Mutating a nanobody against an Acidobacteriota DUF5666 protein

The target, a DUF5666 domain-containing protein from an Acidobacteriota bacterium (possibly just one domain of it): MLLPAVAAAHGGMREIRGTIQKVDTDSVIVKRVDGNIEAVQLTPSTTYKVGNAAGSRRDLRAGSRVVVHFGRDGKALEIHLPPRK

The starting nanobody, numbered sequentially along the chain rather than by an antibody scheme: EVQLQESGGGLVQAGGSLRLSCAASGSISSIFQMGWYRQAPGKQREVVAVILSSGGTAYVDSVKGRFTISRDNAKNTVYLQMNSLKPEDTAVYYCNVRLPGDLIKPEWGKGTLVTVSS

Co-folded model of the target and the binder:
Amino acid sequence: MLLPAVAAAHGGMREIRGTIQKVDTDSVIVKRVDGNIEAVQLTPSTTYKVGNAAGSRRDLRAGSRVVVHFGRDGKALEIHLPPRK
Amino acid sequence: EVQLQESGGGLVQAGGSLRLSCAASGSISSIFQMGWYRQAPGKQREVVAVILSSGGTAYVDSVKGRFTISRDNAKNTVYLQMNSLKPEDTAVYYCNVRLPGDLIKPEWGKGTLVTVSS
């Protein structure tokens, strides 16, 4: 089976793109480009990139564009933010 | 496994209000996210509002300022207060949960019909 096996071969990795609506204690709410709202769970293992540089949870800002890469557990594995000016 | 039962739908005139309830068969205090979703005839199911275990909330733009999601962990119940209803809000409304590590629970309930007449 090609399609399901291909998805599994990528480690079940899913990504979403959108704009941060809110930053909570252990989560961020993202409005996806299709208009849907998705809550993203953050963990101590979640990594952050700001442009090409390493970042942290403190770089999350409401209004910022974002790409979220999910791990196999459905939690944020890596979060990409645009470069700071 | 958490089982969910929606209630509170009905027929209401535009400008009116309804309050939906989502009763859970198990504790909702450990659930990362609960949400209300809706499906209008001929459309895909869309998210309306979400509430996180932390208390954070978010809404689709078309309902901001009119709808309020809340939860009562002691009663294992999530509510959707819908004010200033418009005909475009007519849909079957569903609640569902998202556990840590899971996407939306794949099993959907029957939902509760909300019909808003002009």

The starting design sat against the target's strands. Binder Phe32 in CDR1 packed on target Ser27, Ala39 and Gln41. In CDR2, Leu52 covered target Ile29 and Ala39, and Ala58 covered target Ile29 and Ile37. From the framework, Val47 lay on target Asn36 and Ile37, and Asp61 formed a salt bridge with target Lys31. Binder Arg98 in CDR3 paired with target Glu38 and hydrogen-bonded to the target's Ala39 backbone, but also sat near the like charge of target Arg14.

All structures and binding outcomes here were computed, not measured. Each candidate was made by mutating the running best nanobody and was compared with it.

Introducing Gly56→Ile and Pro106→Ser gave a large improvement in predicted binding. In CDR2, Gly56 had only grazed target Asp24, whereas isoleucine had a side chain to pack against it. Position 106 in CDR3 made no lasting contact either way. Binder Gly101 gained a backbone hydrogen bond to target Gln41, and Arg98 lost its salt bridge. The new packing was a likely contributor, though the two mutations were not tested separately. Both were carried forward.

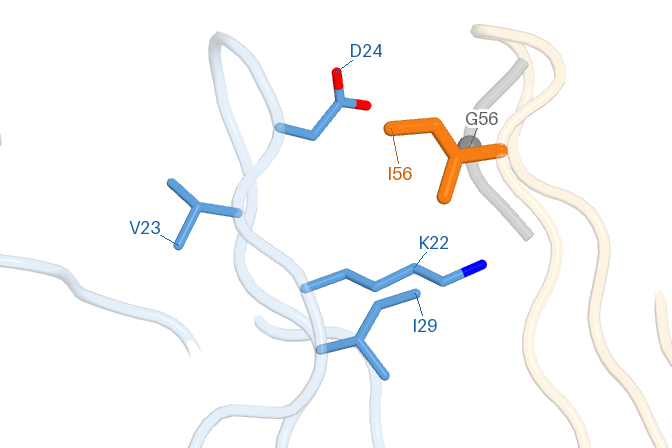
Gly56→Ile, with the old residue in gray, the new one in orange, and target Lys22, Val23, Asp24 and Ile29 in blue. In every panel, a dashed line is a polar contact in that particular model; a bond that most other predictions lack is treated as absent in the text.

The modelled interface after Ile56→Asn was plausibly less stable. Asparagine packed on target Lys22 and Asp24 and hydrogen-bonded to the latter, while the bond from binder Gly101 to target Gln41 disappeared. A polar group pays to shed its water, and the new bond may not have covered that cost. Ile56 stayed.

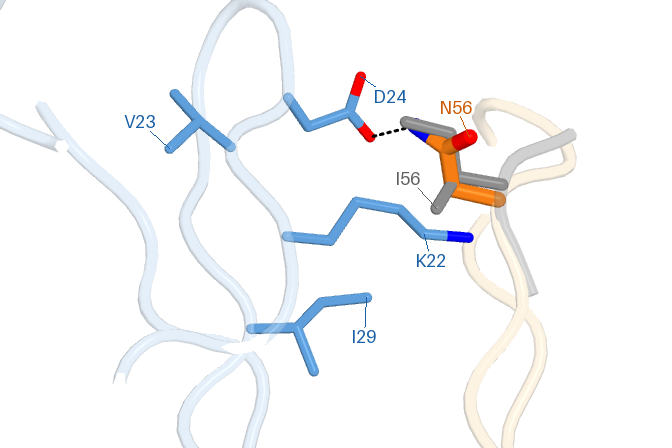
Ile56→Asn beside target Lys22, Val23, Asp24 and Ile29.

The candidate with Phe32→Met, Leu52→Thr and Tyr59→Trp behaved as a compromised binder in the prediction. The pose shifted, with Met32 leaving the phenylalanine's site for target Gly74. The shorter Thr52 kept target Ala39 but lost Ile29, and position 59 in CDR2 remained peripheral. Binder Arg98 and Asp102 gained salt bridges, but Asp61 lost its own, and Ser54 lost a hydrogen bond to target Asp24. Weaker nonpolar anchoring may have let the nanobody slide, and the set was dropped.

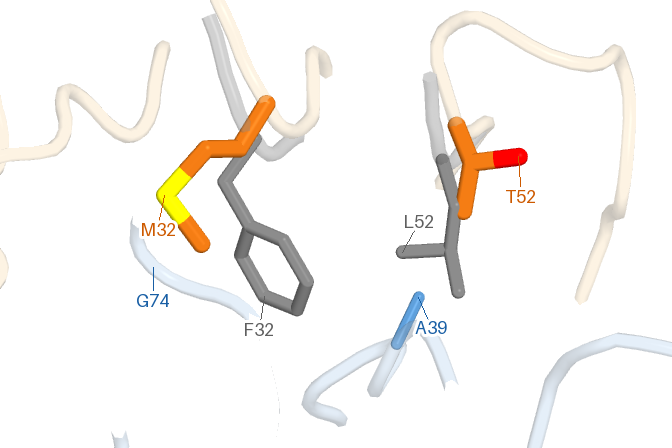
Phe32→Met and Leu52→Thr with target Ala39 and Gly74, the old binder laid onto the new pose.

Introducing Leu52→Asn and Arg98→Tyr brought a steep decline in predicted binding. No reliable pose emerged, so the new contacts could not be read. Leu52 had covered target Ile29 and Ala39, a nonpolar patch that would be expected to suit an amide poorly, and Arg98 had bonded to the target's Ala39 backbone. Either loss could have mattered, and neither mutation was kept.

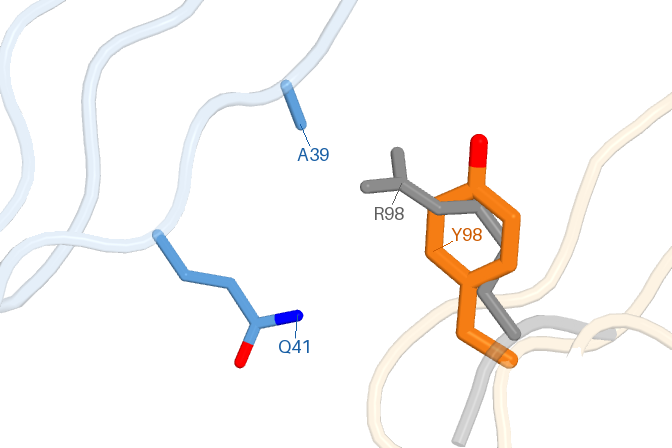
Arg98→Tyr near target Ala39 and Gln41, the variant laid onto the earlier design's pose.

With Phe32→Ile alone, the predicted interface was plausibly less stable. The nanobody adopted a different pose, with Ile32 on target Asp73 and Gly74 instead of Ser27, Ala39 and Gln41. Methionine had left that site too, suggesting that it called for a broad, flat ring and that hydrophobicity was not enough. Phe32 was retained.

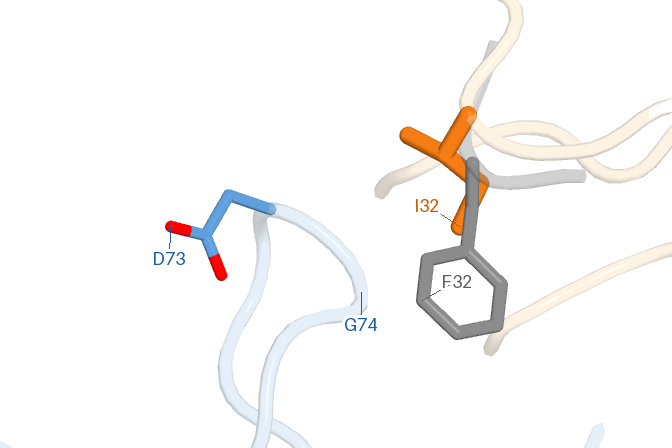
Phe32→Ile with target Asp73 and Gly74, the old binder laid onto the new pose.

The Gln33→Leu candidate behaved as a poorer binder in the model. This CDR1 position went from brushing target Ala39 to packing on it, which looked reasonable for a leucine facing a methyl group. The contacts did not explain the decline, and the mutation was set aside.

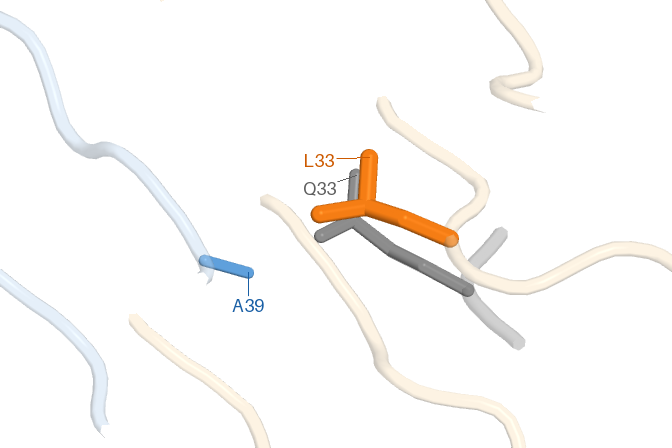
Gln33→Leu next to target Ala39.

Introducing Leu52→Ile, Ile56→Trp and Pro100→Ser produced a large drop in expected binding. The complex could not be modelled with confidence. Isoleucine moved the branch point of the side chain that had covered target Ile29 and Ala39, and tryptophan added bulk beside target Asp24, while Pro100 in CDR3 had only skimmed target Gln41. Poor shape fit in CDR2 was one possible cause. All three were discarded.

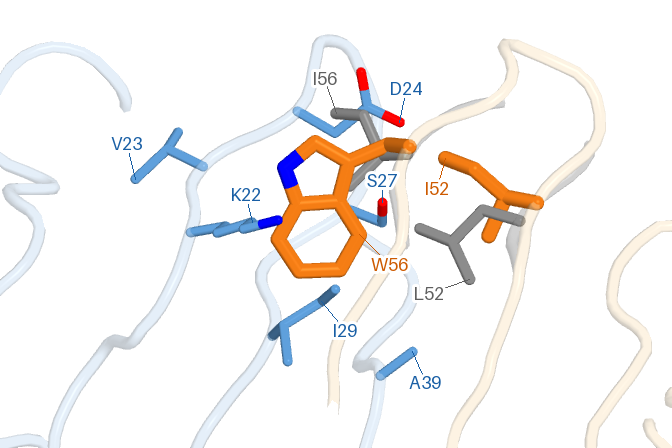
Ile56→Trp and Leu52→Ile near target Asp24, Ile29 and Ala39, the variant laid onto the earlier design's pose.

The computed interface after Asp102→Asn was plausibly more stable. The residue itself made only glancing contacts, first with target Gln41 and Asp73, then with target Arg72 and Asp73. Its CDR3 neighbours changed more: Pro100 gained a backbone hydrogen bond to target Lys75, and Leu103 packed on target Gln41 and bonded backbone to backbone with target Asp73, although Gly101 lost its bond. Removing a negative charge near that aspartate probably let the two loops settle together. This became the running best.

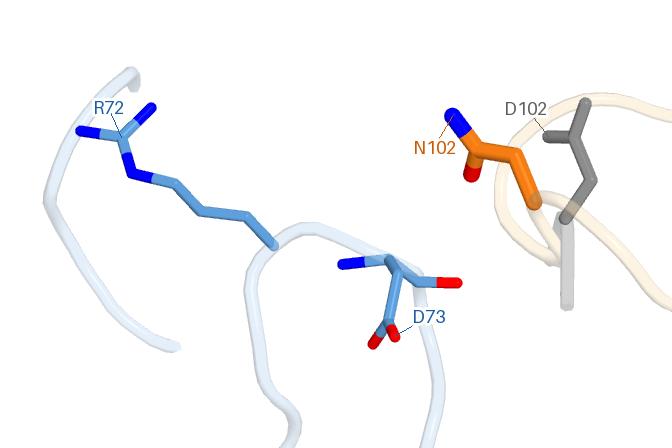
Asp102→Asn with target Arg72 and Asp73.

The candidate carrying Gln33→Val, Thr57→Ala and Pro100→Lys behaved as an improved binder in the prediction. Val33 packed on target Ala39, which glutamine had scarcely reached. Positions 57 and 100 kept their backbone hydrogen bonds, to target Lys22 and Lys75 respectively. Binder Phe32 added target Val40, Val50 added target Ile29, and Leu52 traded target Ala39 for Asp24, while Val47 and Arg98 each lost a hydrogen bond. Since leucine at 33 had also reached that alanine and fared worse, this contact alone was an unlikely explanation. All three were carried forward.

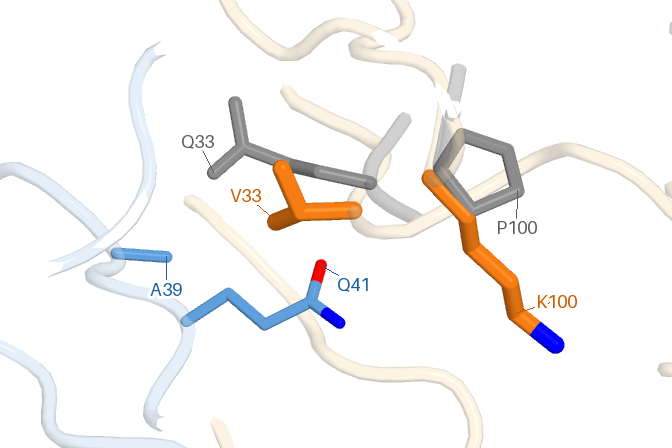
Pro100→Lys and Gln33→Val with target Ala39 and Gln41.

Introducing Lys105→Gln gave essentially no shift in predicted binding. Neither side chain held a contact with the target, so the charge at this CDR3 position apparently mattered little. The running best kept its lysine.

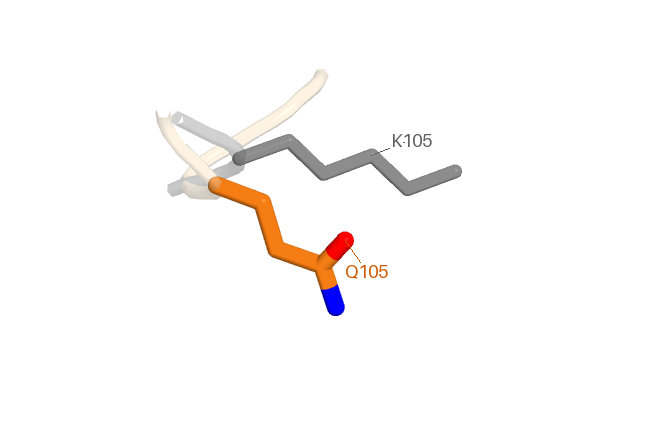
Lys105→Gln, with no target residue close enough to be drawn.

After Ile56→Ser, Ala57→Thr and Leu103→Ile, the modelled interface was plausibly far less stable. Ser56 hydrogen-bonded to target Asp24 but gave up the packing that isoleucine now made on target Lys22 and Asp24. The restored Thr57 kept the same backbone bond. Ile103 lost leucine's packing on target Gln41 and Gly74 and its backbone bond with target Asp73. Hydrogen bonds gained elsewhere evidently did not make up for thinner packing in both CDR2 and CDR3, and the set was dropped.

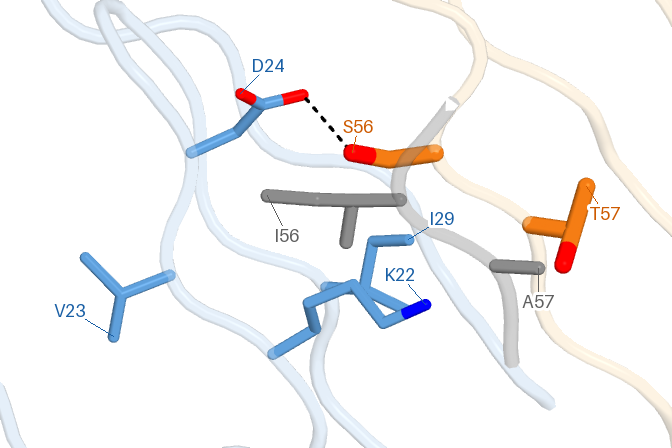
Ile56→Ser and Ala57→Thr beside target Lys22, Val23, Asp24 and Ile29.

The candidate with Val50→Leu, Ser54→Gly and Arg98→Phe was predicted to behave as a compromised binder. In CDR2, the longer Leu50 kept target Ile37 but exchanged Ile29 for Glu38, a less natural partner for a nonpolar side chain. Gly54 had no hydroxyl to bond with target Asp24, and Phe98 lost arginine's faint contact with target Glu38. Packing by binder Leu103 and Ile104 also thinned. The blame could not be divided, and none was kept.

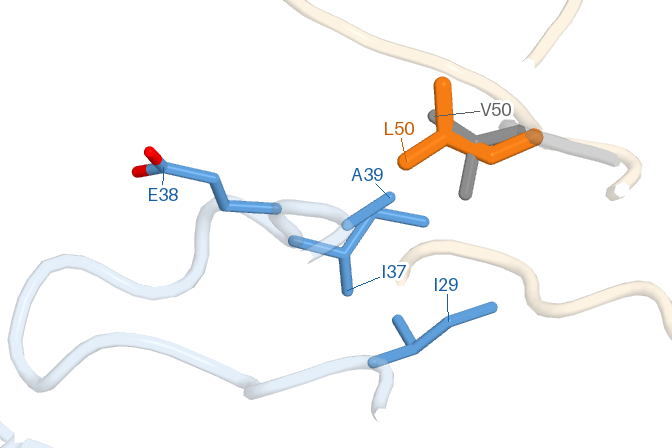
Val50→Leu with target Ile29, Ile37, Glu38 and Ala39.

Introducing Ile56→Arg caused a sharp decline in computed binding. Arginine formed a salt bridge with target Asp24, packed on it and hydrogen-bonded to the target's Val23 backbone. However, it no longer packed on target Lys22, and binder Leu103 came off target Gln41 and Gly74. As with asparagine, a polar gain here came with a loss in CDR3, hinting that the residue at 56 affected how the whole nanobody was seated. Ile56 stayed.

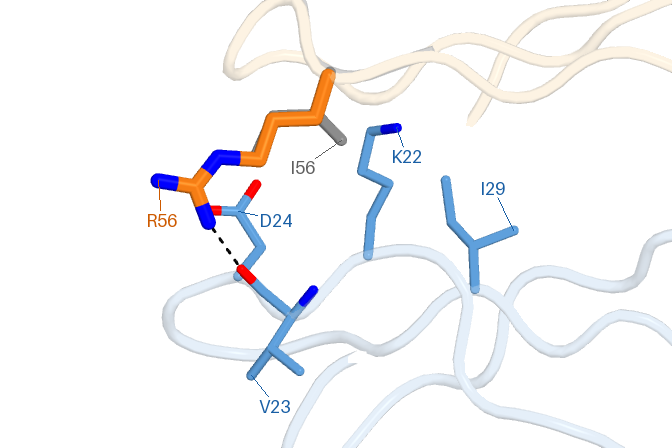
Ile56→Arg beside target Lys22, Val23, Asp24 and Ile29.

With Phe32→Glu, Leu52→Arg and Ser54→Asn, the predicted interface was plausibly much less stable. No trustworthy pose was found. Charges had replaced the ring over target Ala39 and Val40 and the leucine over target Ile29, and the hydroxyl bonded to target Asp24 was gone. Burying charge against nonpolar surface would be expected to cost a lot, though no mutation was isolated. The running best stood.

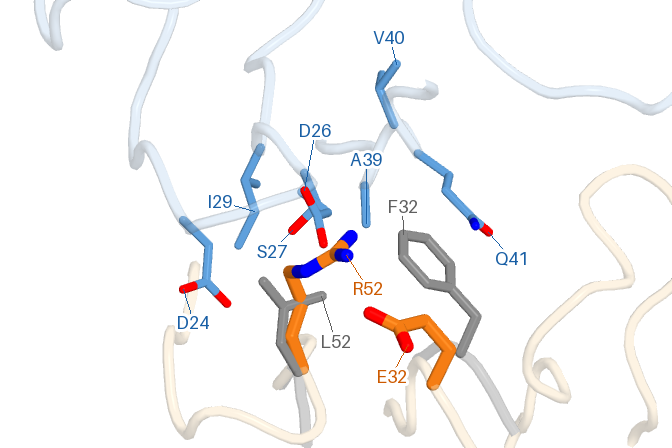
Leu52→Arg and Phe32→Glu near target Asp24, Ile29, Ala39 and Gln41, the variant laid onto the earlier design's pose.

The candidate bearing Ile56→Ser, Ala57→Ser and Lys100→Thr behaved as a weaker binder in the model. Ser56 again swapped packing for a hydrogen bond to target Asp24, and Ser57 kept the backbone bond to target Lys22. Thr100 lost the backbone bond to target Lys75, and binder Leu103 left target Gly74. Losses in both loops probably contributed, and the set was not kept.

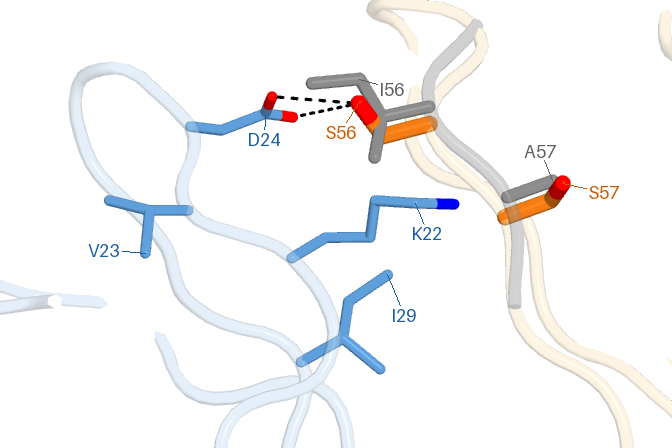
Ile56→Ser and Ala57→Ser beside target Lys22, Val23, Asp24 and Ile29.

Introducing Leu99→Tyr, Leu103→Pro and Ile104→Ser in CDR3 gave an improvement in predicted binding. Tyr99 brushed target Gln41, where leucine had made no lasting contact. Pro103 lost the backbone bond with target Asp73 but packed on target Lys75 as well as Gln41 and Gly74. Ser104 gave up packing on target Asp73, which binder Asn102 took over, and Lys100 added a backbone bond to target Gln41. Proline may have stiffened the loop in a fitting shape, but the credit belonged to the set, which was carried forward.

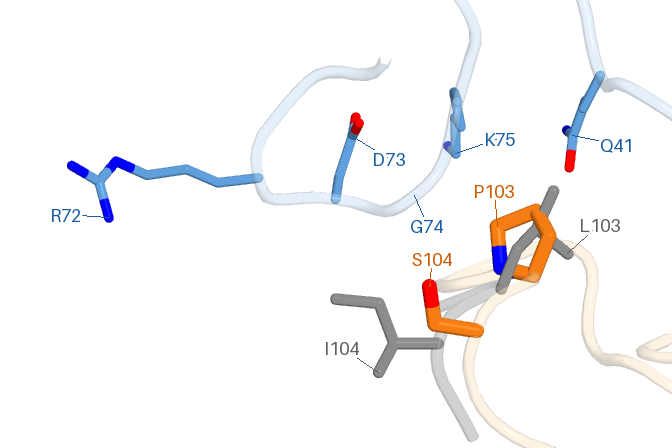
Leu103→Pro and Ile104→Ser with target Gln41, Arg72, Asp73, Gly74 and Lys75.

The modelled interface after Lys100→Asn was plausibly less stable. Lysine's backbone had bonded to target Gln41 and Lys75, whereas asparagine only grazed the glutamine. Because these were main-chain bonds, the side chain probably acted indirectly, through the shape of the loop. Lys100 stayed.

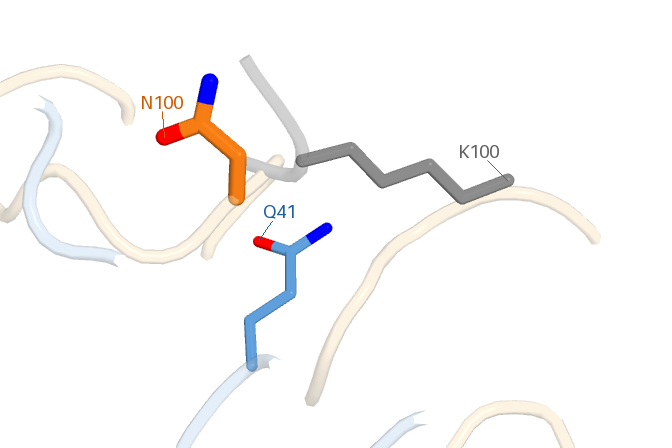
Lys100→Asn next to target Gln41.

The candidate with Ile56→Trp, Ala58→Leu and Lys100→Asn behaved as a badly compromised binder in the prediction. The pose shifted, with Trp56 moving from target Asp24 toward Gln21, and Leu58 leaving target Ile29 for that same glutamine. Asn100 bonded to target Gln41 but not Lys75, and binder Phe32 and Val33 lost packing. Extra bulk in CDR2 may have levered the nanobody out of place, on top of a mutation already unfavorable by itself. The set was dropped.

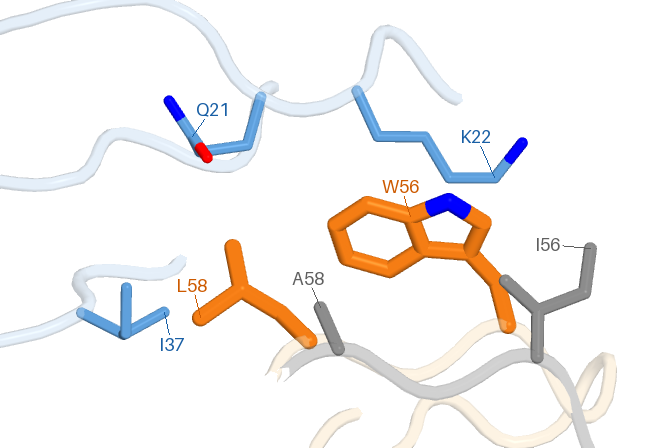
Ile56→Trp and Ala58→Leu with target Gln21, Lys22 and Ile37, the old binder laid onto the new pose.

The best design overall carried Gln33→Val, Gly56→Ile, Thr57→Ala, Leu99→Tyr, Pro100→Lys, Asp102→Asn, Leu103→Pro, Ile104→Ser and Pro106→Ser. It had a confidently modelled interface and was predicted to bind far better than the start.

Its sequence: EVQLQESGGGLVQAGGSLRLSCAASGSISSIFVMGWYRQAPGKQREVVAVILSSGIAAYVDSVKGRFTISRDNAKNTVYLQMNSLKPEDTAVYYCNVRYKGNPSKSEWGKGTLVTVSS

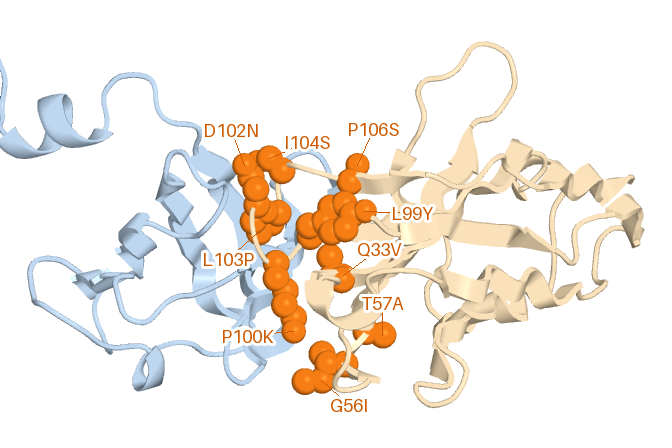
The whole final complex, with the target in pale blue, the binder in pale orange and the side chains that differ from the start as orange spheres.

For this target, the predictions favored close nonpolar packing across the strands. That meant an aromatic ring at binder position 32 over target Ser27, Ala39, Val40 and Gln41, with Val33 alongside, and aliphatic Val47, Val50, Leu52 and a small Ala58 around target Ile29 and Ile37. Position 56 did best with a medium-sized hydrophobe against target Lys22 and Asp24. The best design also retained Ser54's hydrogen bond to target Asp24 and Asp61's salt bridge to target Lys31. In CDR3, the predictions favored neutral Asn102 beside target Asp73, Lys100 with its backbone bonded to target Gln41 and Lys75, and Pro103, as part of a set, packed between the target's strand and loop.

They disfavored replacing Phe32, putting leucine at 33 or asparagine at 100, and trading the packing at 56 for a hydrogen bond or salt bridge. On the weaker evidence of combined mutations, they also argued against polar or charged residues at 52 and extra bulk at 56 or 58.